# Nanobody design against a Bdellovibrionota HicB family antitoxin

Target, a type II toxin-antitoxin system HicB family antitoxin (possibly one domain): MKYKGFIGKVEYDESGKVFHGEVLGVADTITFQGQSVKELEKAFKDSVDDYLEFCKQEGLEPQKSVSGETRLRMGEERHIKVALISEQEGKSMNEWLIEAIDQKIKQNAG

Starting nanobody: QVQLVESGGGSVQAGGSLRLSCAASGNTFSIKGTGWFRQGPGKEREGVASIFLFTGATYYTDSVKGRFTISQDNAKNTIYLQMNSLKPEDTAMYFCAGLTKFSGGRLEPGEFDYWGRGTQVTVSS

In silico complex, binder last:
Amino acid sequence: MKYKGFIGKVEYDESGKVFHGEVLGVADTITFQGQSVKELEKAFKDSVDDYLEFCKQEGLEPQKSVSGETRLRMGEERHIKVALISEQEGKSMNEWLIEAIDQKIKQNAG
Amino acid sequence: QVQLVESGGGSVQAGGSLRLSCAASGNTFSIKGTGWFRQGPGKEREGVASIFLFTGATYYTDSVKGRFTISQDNAKNTIYLQMNSLKPEDTAMYFCAGLTKFSGGRLEPGEFDYWGRGTQVTVSS
């Protein structure tokens, strides 16, 4: 689940027969739960909105789940290959890698 | 060091109304939400309603929807539970609880960190 730059991970709790969620990558604990998709979405959005209002009232910068940046250790051989391939295609290494990431993401969505 | 004190319990006839209050004191800065729980004779403690302190978003267990309203006082560390159209099955010890997480949809006692001593609500037929 995604809302205002926050990512929620959901698990089904068989013992409680309820869906339990947690917002990823934030130092403060933000959780939510529901017994239906509609309840779960409401709980997720409400938890995020309350965190944001708390931050506003306290003069704090909200911490989002992800920055959009990460460090990749490719190894020398892969680095050289990607540099050559991306140049041949007229793309930056970053652009080429984003396309590869998108392709891999699309495969897991299907 | 958070202390929660409930008040407003008592006896009422079926169809009547009661308003419970929960006053919070001490280091209340850590509380992100509050809720009301109840425990009837021979039953496990169950969640009734909860509220986020910053947005005011609310949650209710199904058996009280449309009858109970949780609210907060803007200037005070006080949370209310307005109970209308009371039924004998609402008879229970009612507890106020404090939550230190931003946790929507939660009415499970294990998620709450601070508890009051409870106030008795008795609904006669």

The site comprises a target strand (Ile30 to Gln33), nearby Val18 and His20, and a helix spanning Lys42 to Gln57. In the starting design, the binder's CDR3 pairs with the strand through backbone hydrogen bonds, while CDR2 lies against the helix. Numbering is sequential along each chain. All structures and binding effects described here are computed rather than measured. Substitutions are in the binder, and each design is compared with the baseline, the best design so far.

1. F102Y sharply decreases predicted affinity. Binder Phe102 sits against target Ile30, Asp50, Tyr51 and Phe54, and its backbone pairs with target Thr29 and Thr31. The tyrosine variant cannot be placed reliably, so its contacts are unknown. This largely hydrophobic patch may have no room or bonding partner for an added hydroxyl.

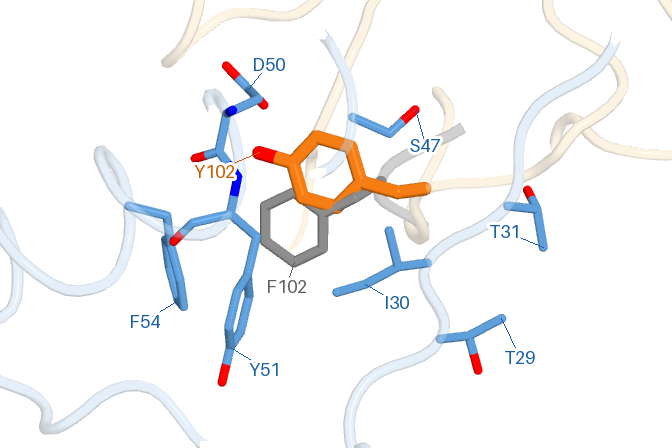
F102Y laid onto the earlier pose, with the old side chain gray, the new one orange and target residues, including Ile30, Tyr51 and Phe54, blue. Throughout, dashed lines are the polar contacts of just the one model drawn; the description keeps to bonds found in a majority of the models.

2. R106Q/E108T is predicted to be helpful and becomes the baseline. In CDR3, Arg106 packs against and hydrogen-bonds to target His20 and Gln33, whereas Gln106 keeps only a bond to Gln33. Binder Glu108 also bonds to target Gln33, which Thr108 only grazes. Fewer contacts do not explain the gain, and neither substitution can be credited alone.

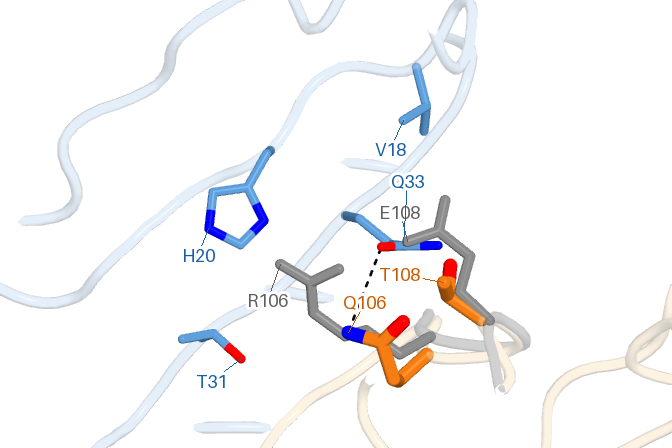
R106Q/E108T with target Val18, His20, Thr31 and Gln33.

3. The S103V design is expected to be a much weaker binder. Ser103 in CDR3 packs against and hydrogen-bonds to target Thr31. Valine hardly reaches that residue, and binder Gly104 loses its backbone bond to target Ser47. A small side chain with a hydroxyl appears to suit this polar spot.

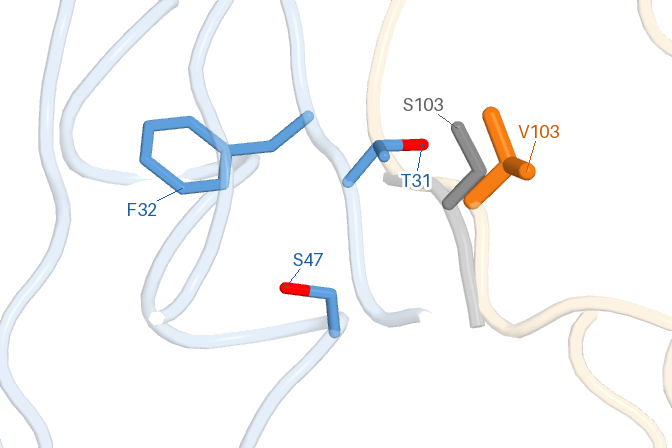
S103V with target Thr31, Phe32 and Ser47.

4. G105T underperforms in silico. The backbone of Gly105 in CDR3 bonds to target Gln33; threonine packs against that residue and bonds to its backbone. Binder Thr108 gains a bond there too, but neighbouring Gly104 loses its backbone pairing with target Gln33. A side chain at 105 may distort the loop where it meets the strand.

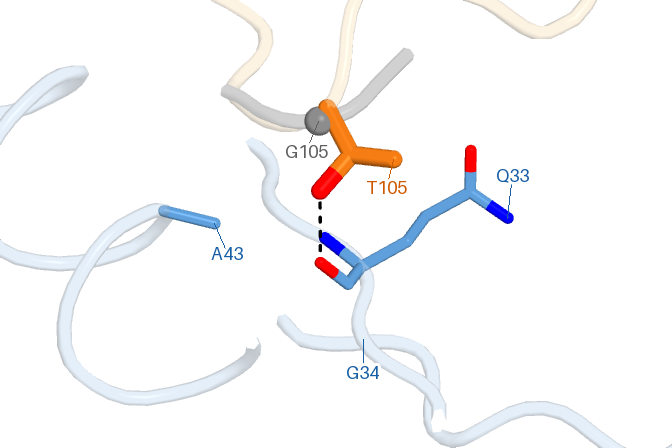
G105T with target Gln33, Gly34 and Ala43.

5. T58I is predicted to be harmless, but offers no clear gain and is not kept. Either side chain at this CDR2 position only brushes target Lys42, which probably explains the tolerance despite some shifts in packing elsewhere.

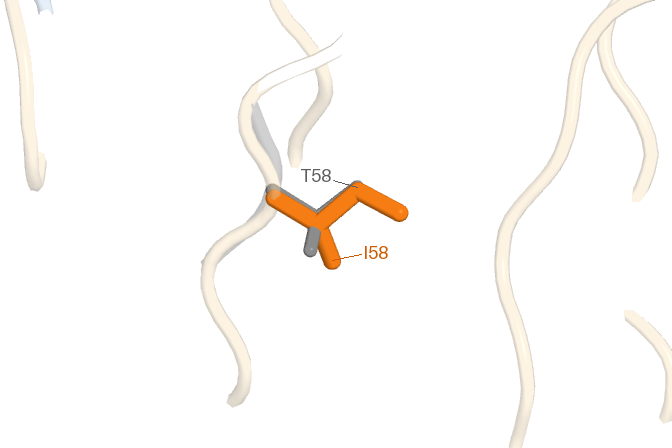
T58I, with no target residue close enough to draw.

6. Predicted affinity increases with L53S, which joins the baseline. Both leucine and serine at this CDR2 position make only marginal contact with target Asp50, so the contacts offer no explanation. A small polar residue might suit the loop's shape or exposure better.

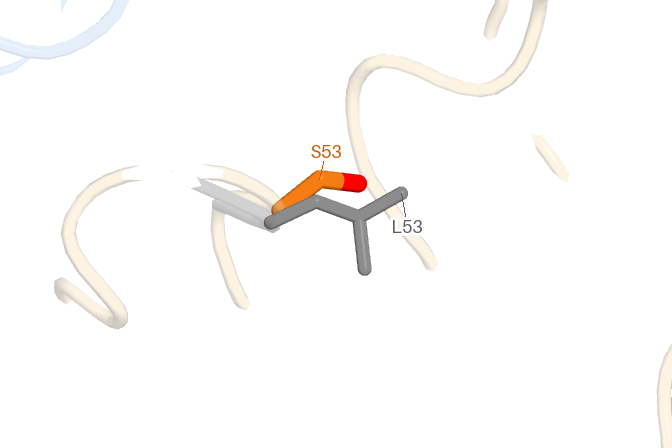
L53S, with no target residue close enough to draw.

7. Q106L outperforms the baseline in silico and is carried forward. Leucine gives up the glutamine's hydrogen bond to target Gln33 and scarcely contacts it. Elsewhere, binder Tyr59 gains packing against target Lys42 and a bond to its backbone, and binder Lys101 meets target Thr31. Binder Lys32 leaves target Phe54, and binder Phe52 leaves target Asp46 and Ser47. The benefit may be indirect, arising from how the binder sits.

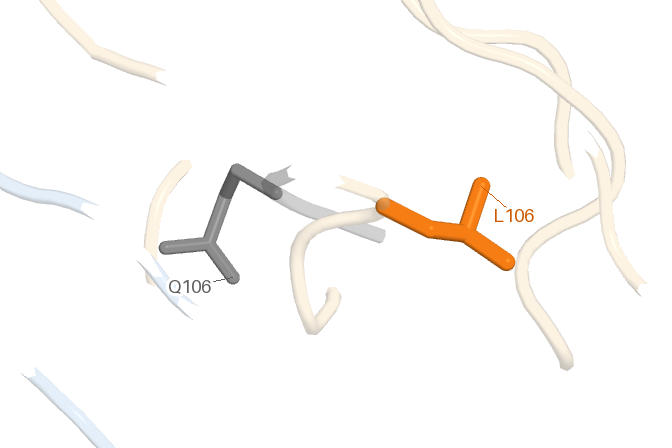
Q106L, with the old binder laid onto the new pose and no target residue close enough to draw.

8. F102L is predicted to be very harmful. Leucine retains the phenylalanine's packing against target Ile30 and Tyr51, but loses target Asp28 and Phe54 and the backbone pairing with Thr29. Binder Ser103 also loses its bond to the backbone of target Thr31. Hydrophobicity alone seems insufficient, as the ring probably spans the patch and steadies the strand pairing.

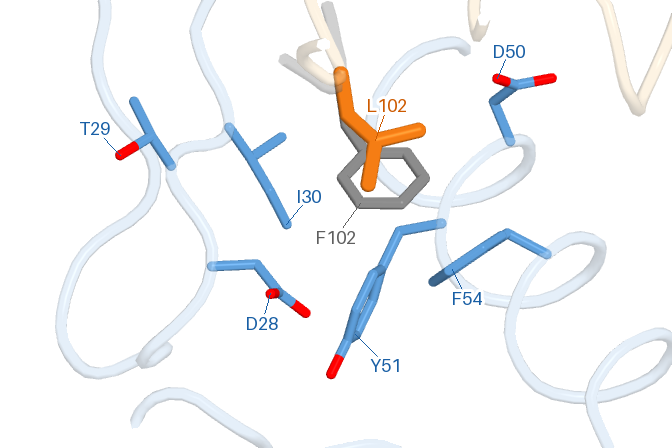
F102L with target Asp28, Thr29, Ile30, Asp50, Tyr51 and Phe54.

9. With L106I, predicted affinity decreases. Unlike leucine, isoleucine packs against target Gln35 and bonds through its backbone to target Gln33. However, the contacts that binder Tyr59 and Lys101 gain in design 7 disappear. Branching next to the backbone may shift CDR3 and undo that arrangement.

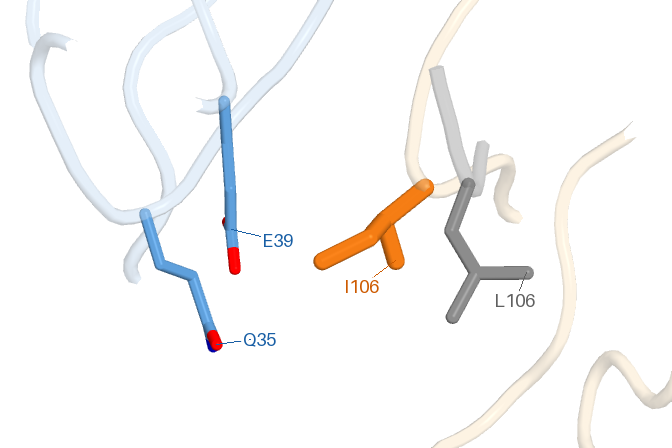
L106I with target Gln35 and Glu39.

10. S53P leaves predicted affinity about the same, and serine stays. Proline, like serine, only skims target Asp50. Binder Lys32 regains target Phe54, while binder Tyr59 loses its bond to the backbone of target Lys42. The serine hydroxyl therefore seems dispensable.

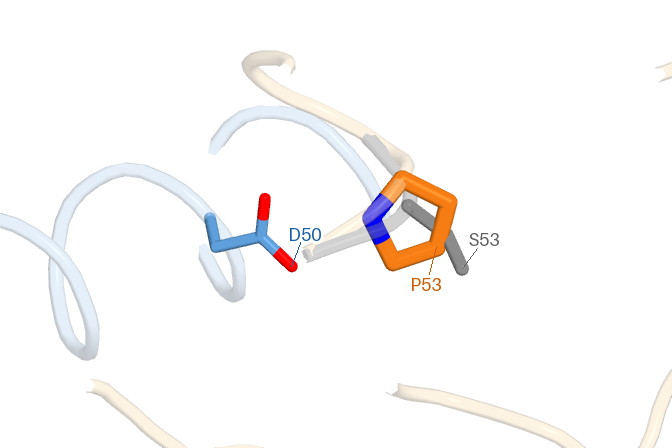
S53P with target Asp50.

11. L107I/F112Y is expected to give a weaker binder. In CDR3, Ile107 adds target Phe32 to the leucine's contact with target Gln33, while position 112 has no stable target contact before or after. Binder Tyr59 and Ser103 lose their bonds to the target backbone at Lys42 and Thr31, respectively. Those losses may outweigh the added packing, but the two substitutions' effects cannot be separated.

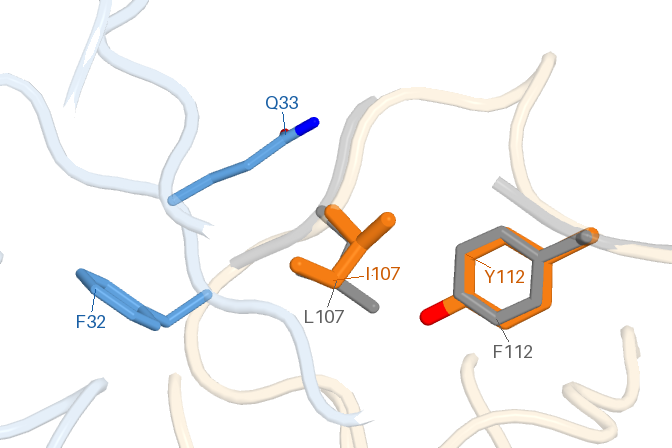
L107I/F112Y with target Phe32 and Gln33.

12. E111Y is predicted to be harmful. Glu111 in CDR3 rests against target Gln33, and tyrosine also reaches target His20. Meanwhile, binder Tyr59 loses target Lys42 and binder Lys101 loses target Thr31. The ring may gain its local contact at the expense of the wider fit.

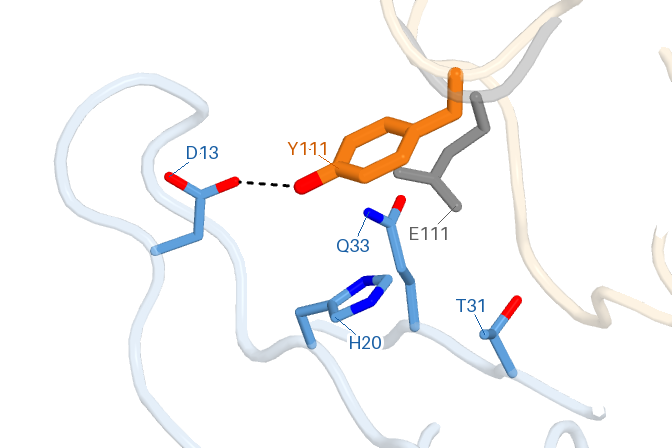
E111Y with target Asp13, His20, Thr31 and Gln33.

13. L107M underperforms by a wide margin in silico. Both side chains pack against target Gln33, so the local contact does not explain the drop. As in design 11, binder Tyr59 and Ser103 lose their bonds to the target backbone, suggesting that leucine's shape helps support the loop.

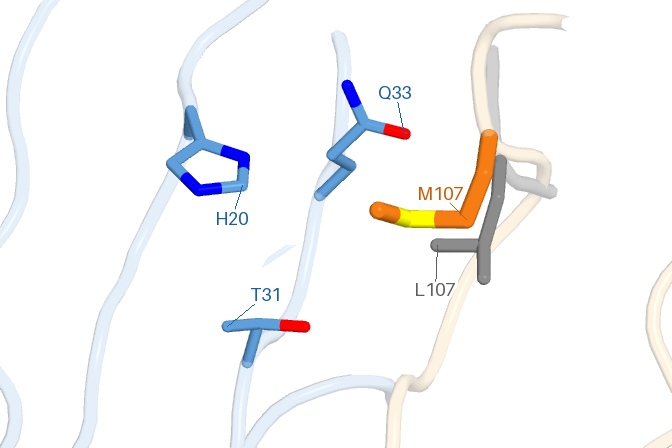
L107M with target His20, Thr31 and Gln33.

14. Predicted affinity decreases steeply with L106R/L107N. Where Leu106 has little contact, arginine adds backbone pairing with target Gln33, packing and a hydrogen bond with target Gln35, and a salt bridge with target Glu39. Binder Asn107, however, loses the leucine's packing against target Gln33, and binder Tyr59 loses target Lys42. Removing Leu107 is a plausible cause given design 13, though either substitution could contribute.

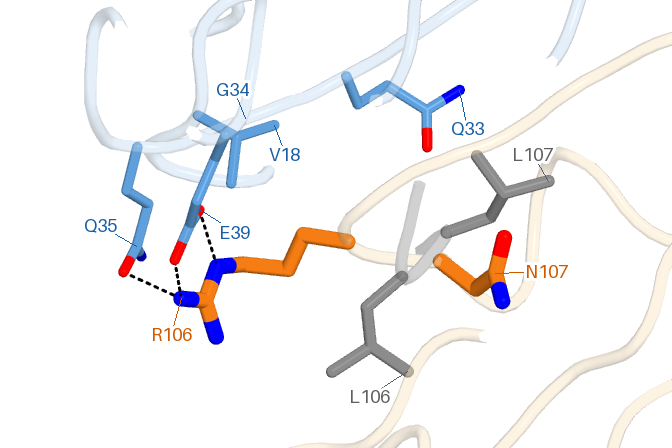
L106R/L107N with target Val18, Gln33, Gly34, Gln35 and Glu39.

15. The F54G/F102R design is expected to be a far weaker binder. It has no reliably modelled binding position. Glycine removes the CDR2 ring that lies against target Asp50, Glu53 and Phe54, while arginine puts a charge where binder Phe102 meets the hydrophobic patch. Either change could plausibly disrupt the interface.

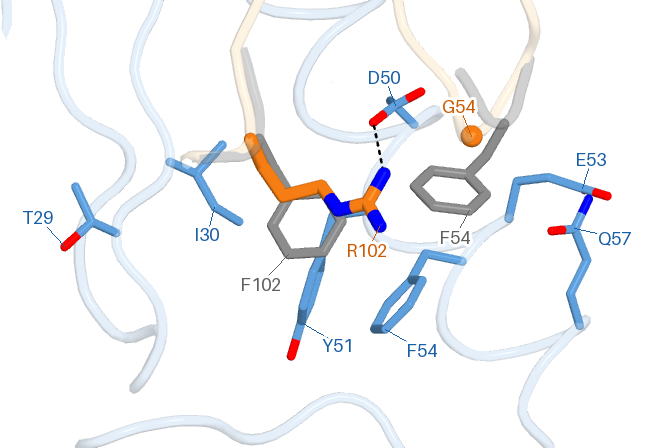
F54G/F102R with target residues including Ile30, Asp50, Tyr51, Glu53 and Phe54.

16. G104R/L107W is predicted to be severely harmful. In the baseline, Gly104 pairs with the backbone of target Thr31 and Gln33, and binder Leu107 packs against the latter. The variant's placement is too uncertain to assign contacts. Either bulky replacement could crowd the strand pairing.

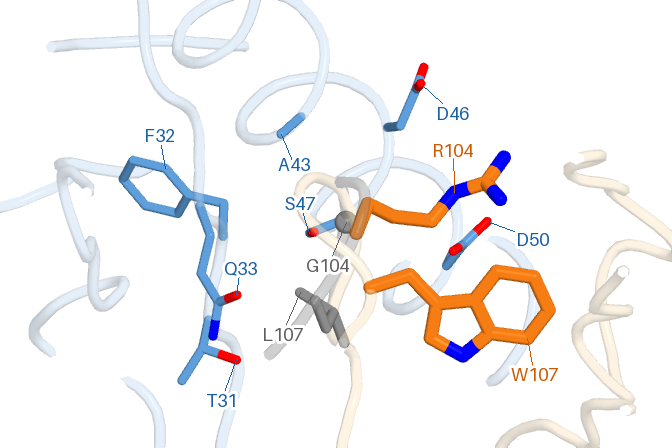
G104R/L107W with target residues including Thr31, Phe32, Gln33 and Ser47.

17. G104S/G105L greatly underperforms in silico. Ser104 adds contacts with target Phe32, Ala43 and Ser47, and binder Leu105 packs against target Gln33, which Gly105 only grazes. Although the serine still bonds to target Gln33, the backbone-to-backbone pairing there is gone. In CDR2, Ala57 loses target Asp46 and Tyr59 loses target Lys42. Added bulk at one or both glycines probably displaces the binder.

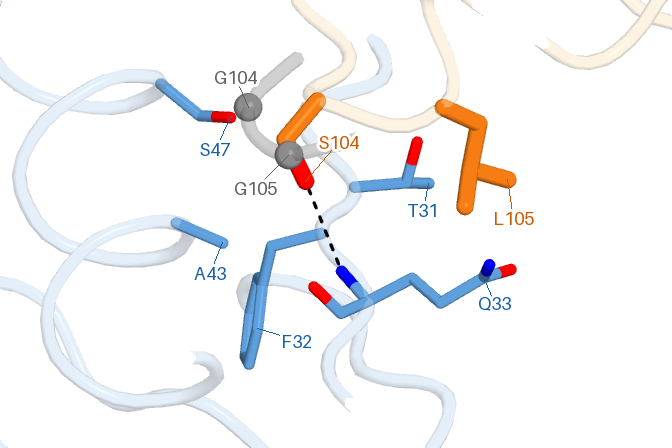
G104S/G105L with target Thr31, Phe32, Gln33, Ala43 and Ser47.

The best design overall is design 7, which carries L53S/R106L/E108T relative to the start. It is expected to be a much stronger binder than the starting nanobody, and its interface is modelled with confidence.

Final sequence: QVQLVESGGGSVQAGGSLRLSCAASGNTFSIKGTGWFRQGPGKEREGVASIFSFTGATYYTDSVKGRFTISQDNAKNTIYLQMNSLKPEDTAMYFCAGLTKFSGGLLTPGEFDYWGRGTQVTVSS

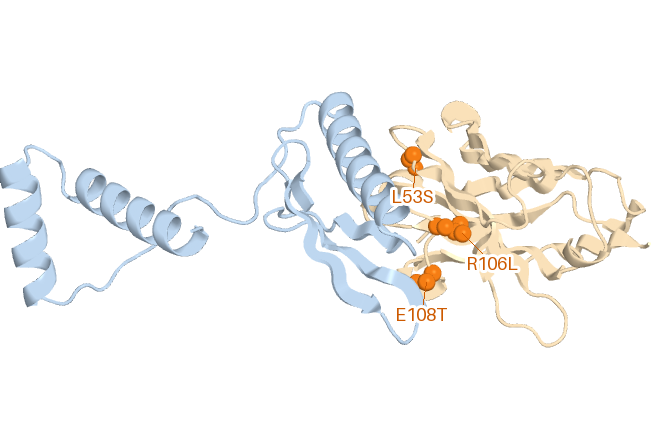
The final complex, with the target pale blue, the binder pale orange and side chains that differ from the start as orange spheres.

Against this target, the predictions favor a CDR3 that pairs closely with the backbone from target Thr29 to Gln33. On the binder, that means a phenylalanine ring at 102 for the hydrophobic patch, a small hydroxyl-bearing serine at 103, and glycines at 104 and 105. Leucine is preferred among the residues tried at 106 and 107. Binder Thr108, introduced only as part of a pair, ends up packing against target Val18 and bonding to target Gln33, which binder Glu111 also contacts.

Along the helix, the favored design uses aromatic packing from binder Phe54 and Tyr59 and a small side chain at Ala57. Binder Thr55 and Tyr59 hydrogen-bond to target Asp50 and Asp46, respectively, although none of these CDR2 residues is tested alone. Binder position 53 accepts serine or proline, and 58 accepts threonine or isoleucine. The predictions argue against replacing Phe102 or Leu107, adding bulk at 103 to 105, or gaining peripheral contacts at the cost of the strand pairing and the hold of binder Tyr59 on target Lys42.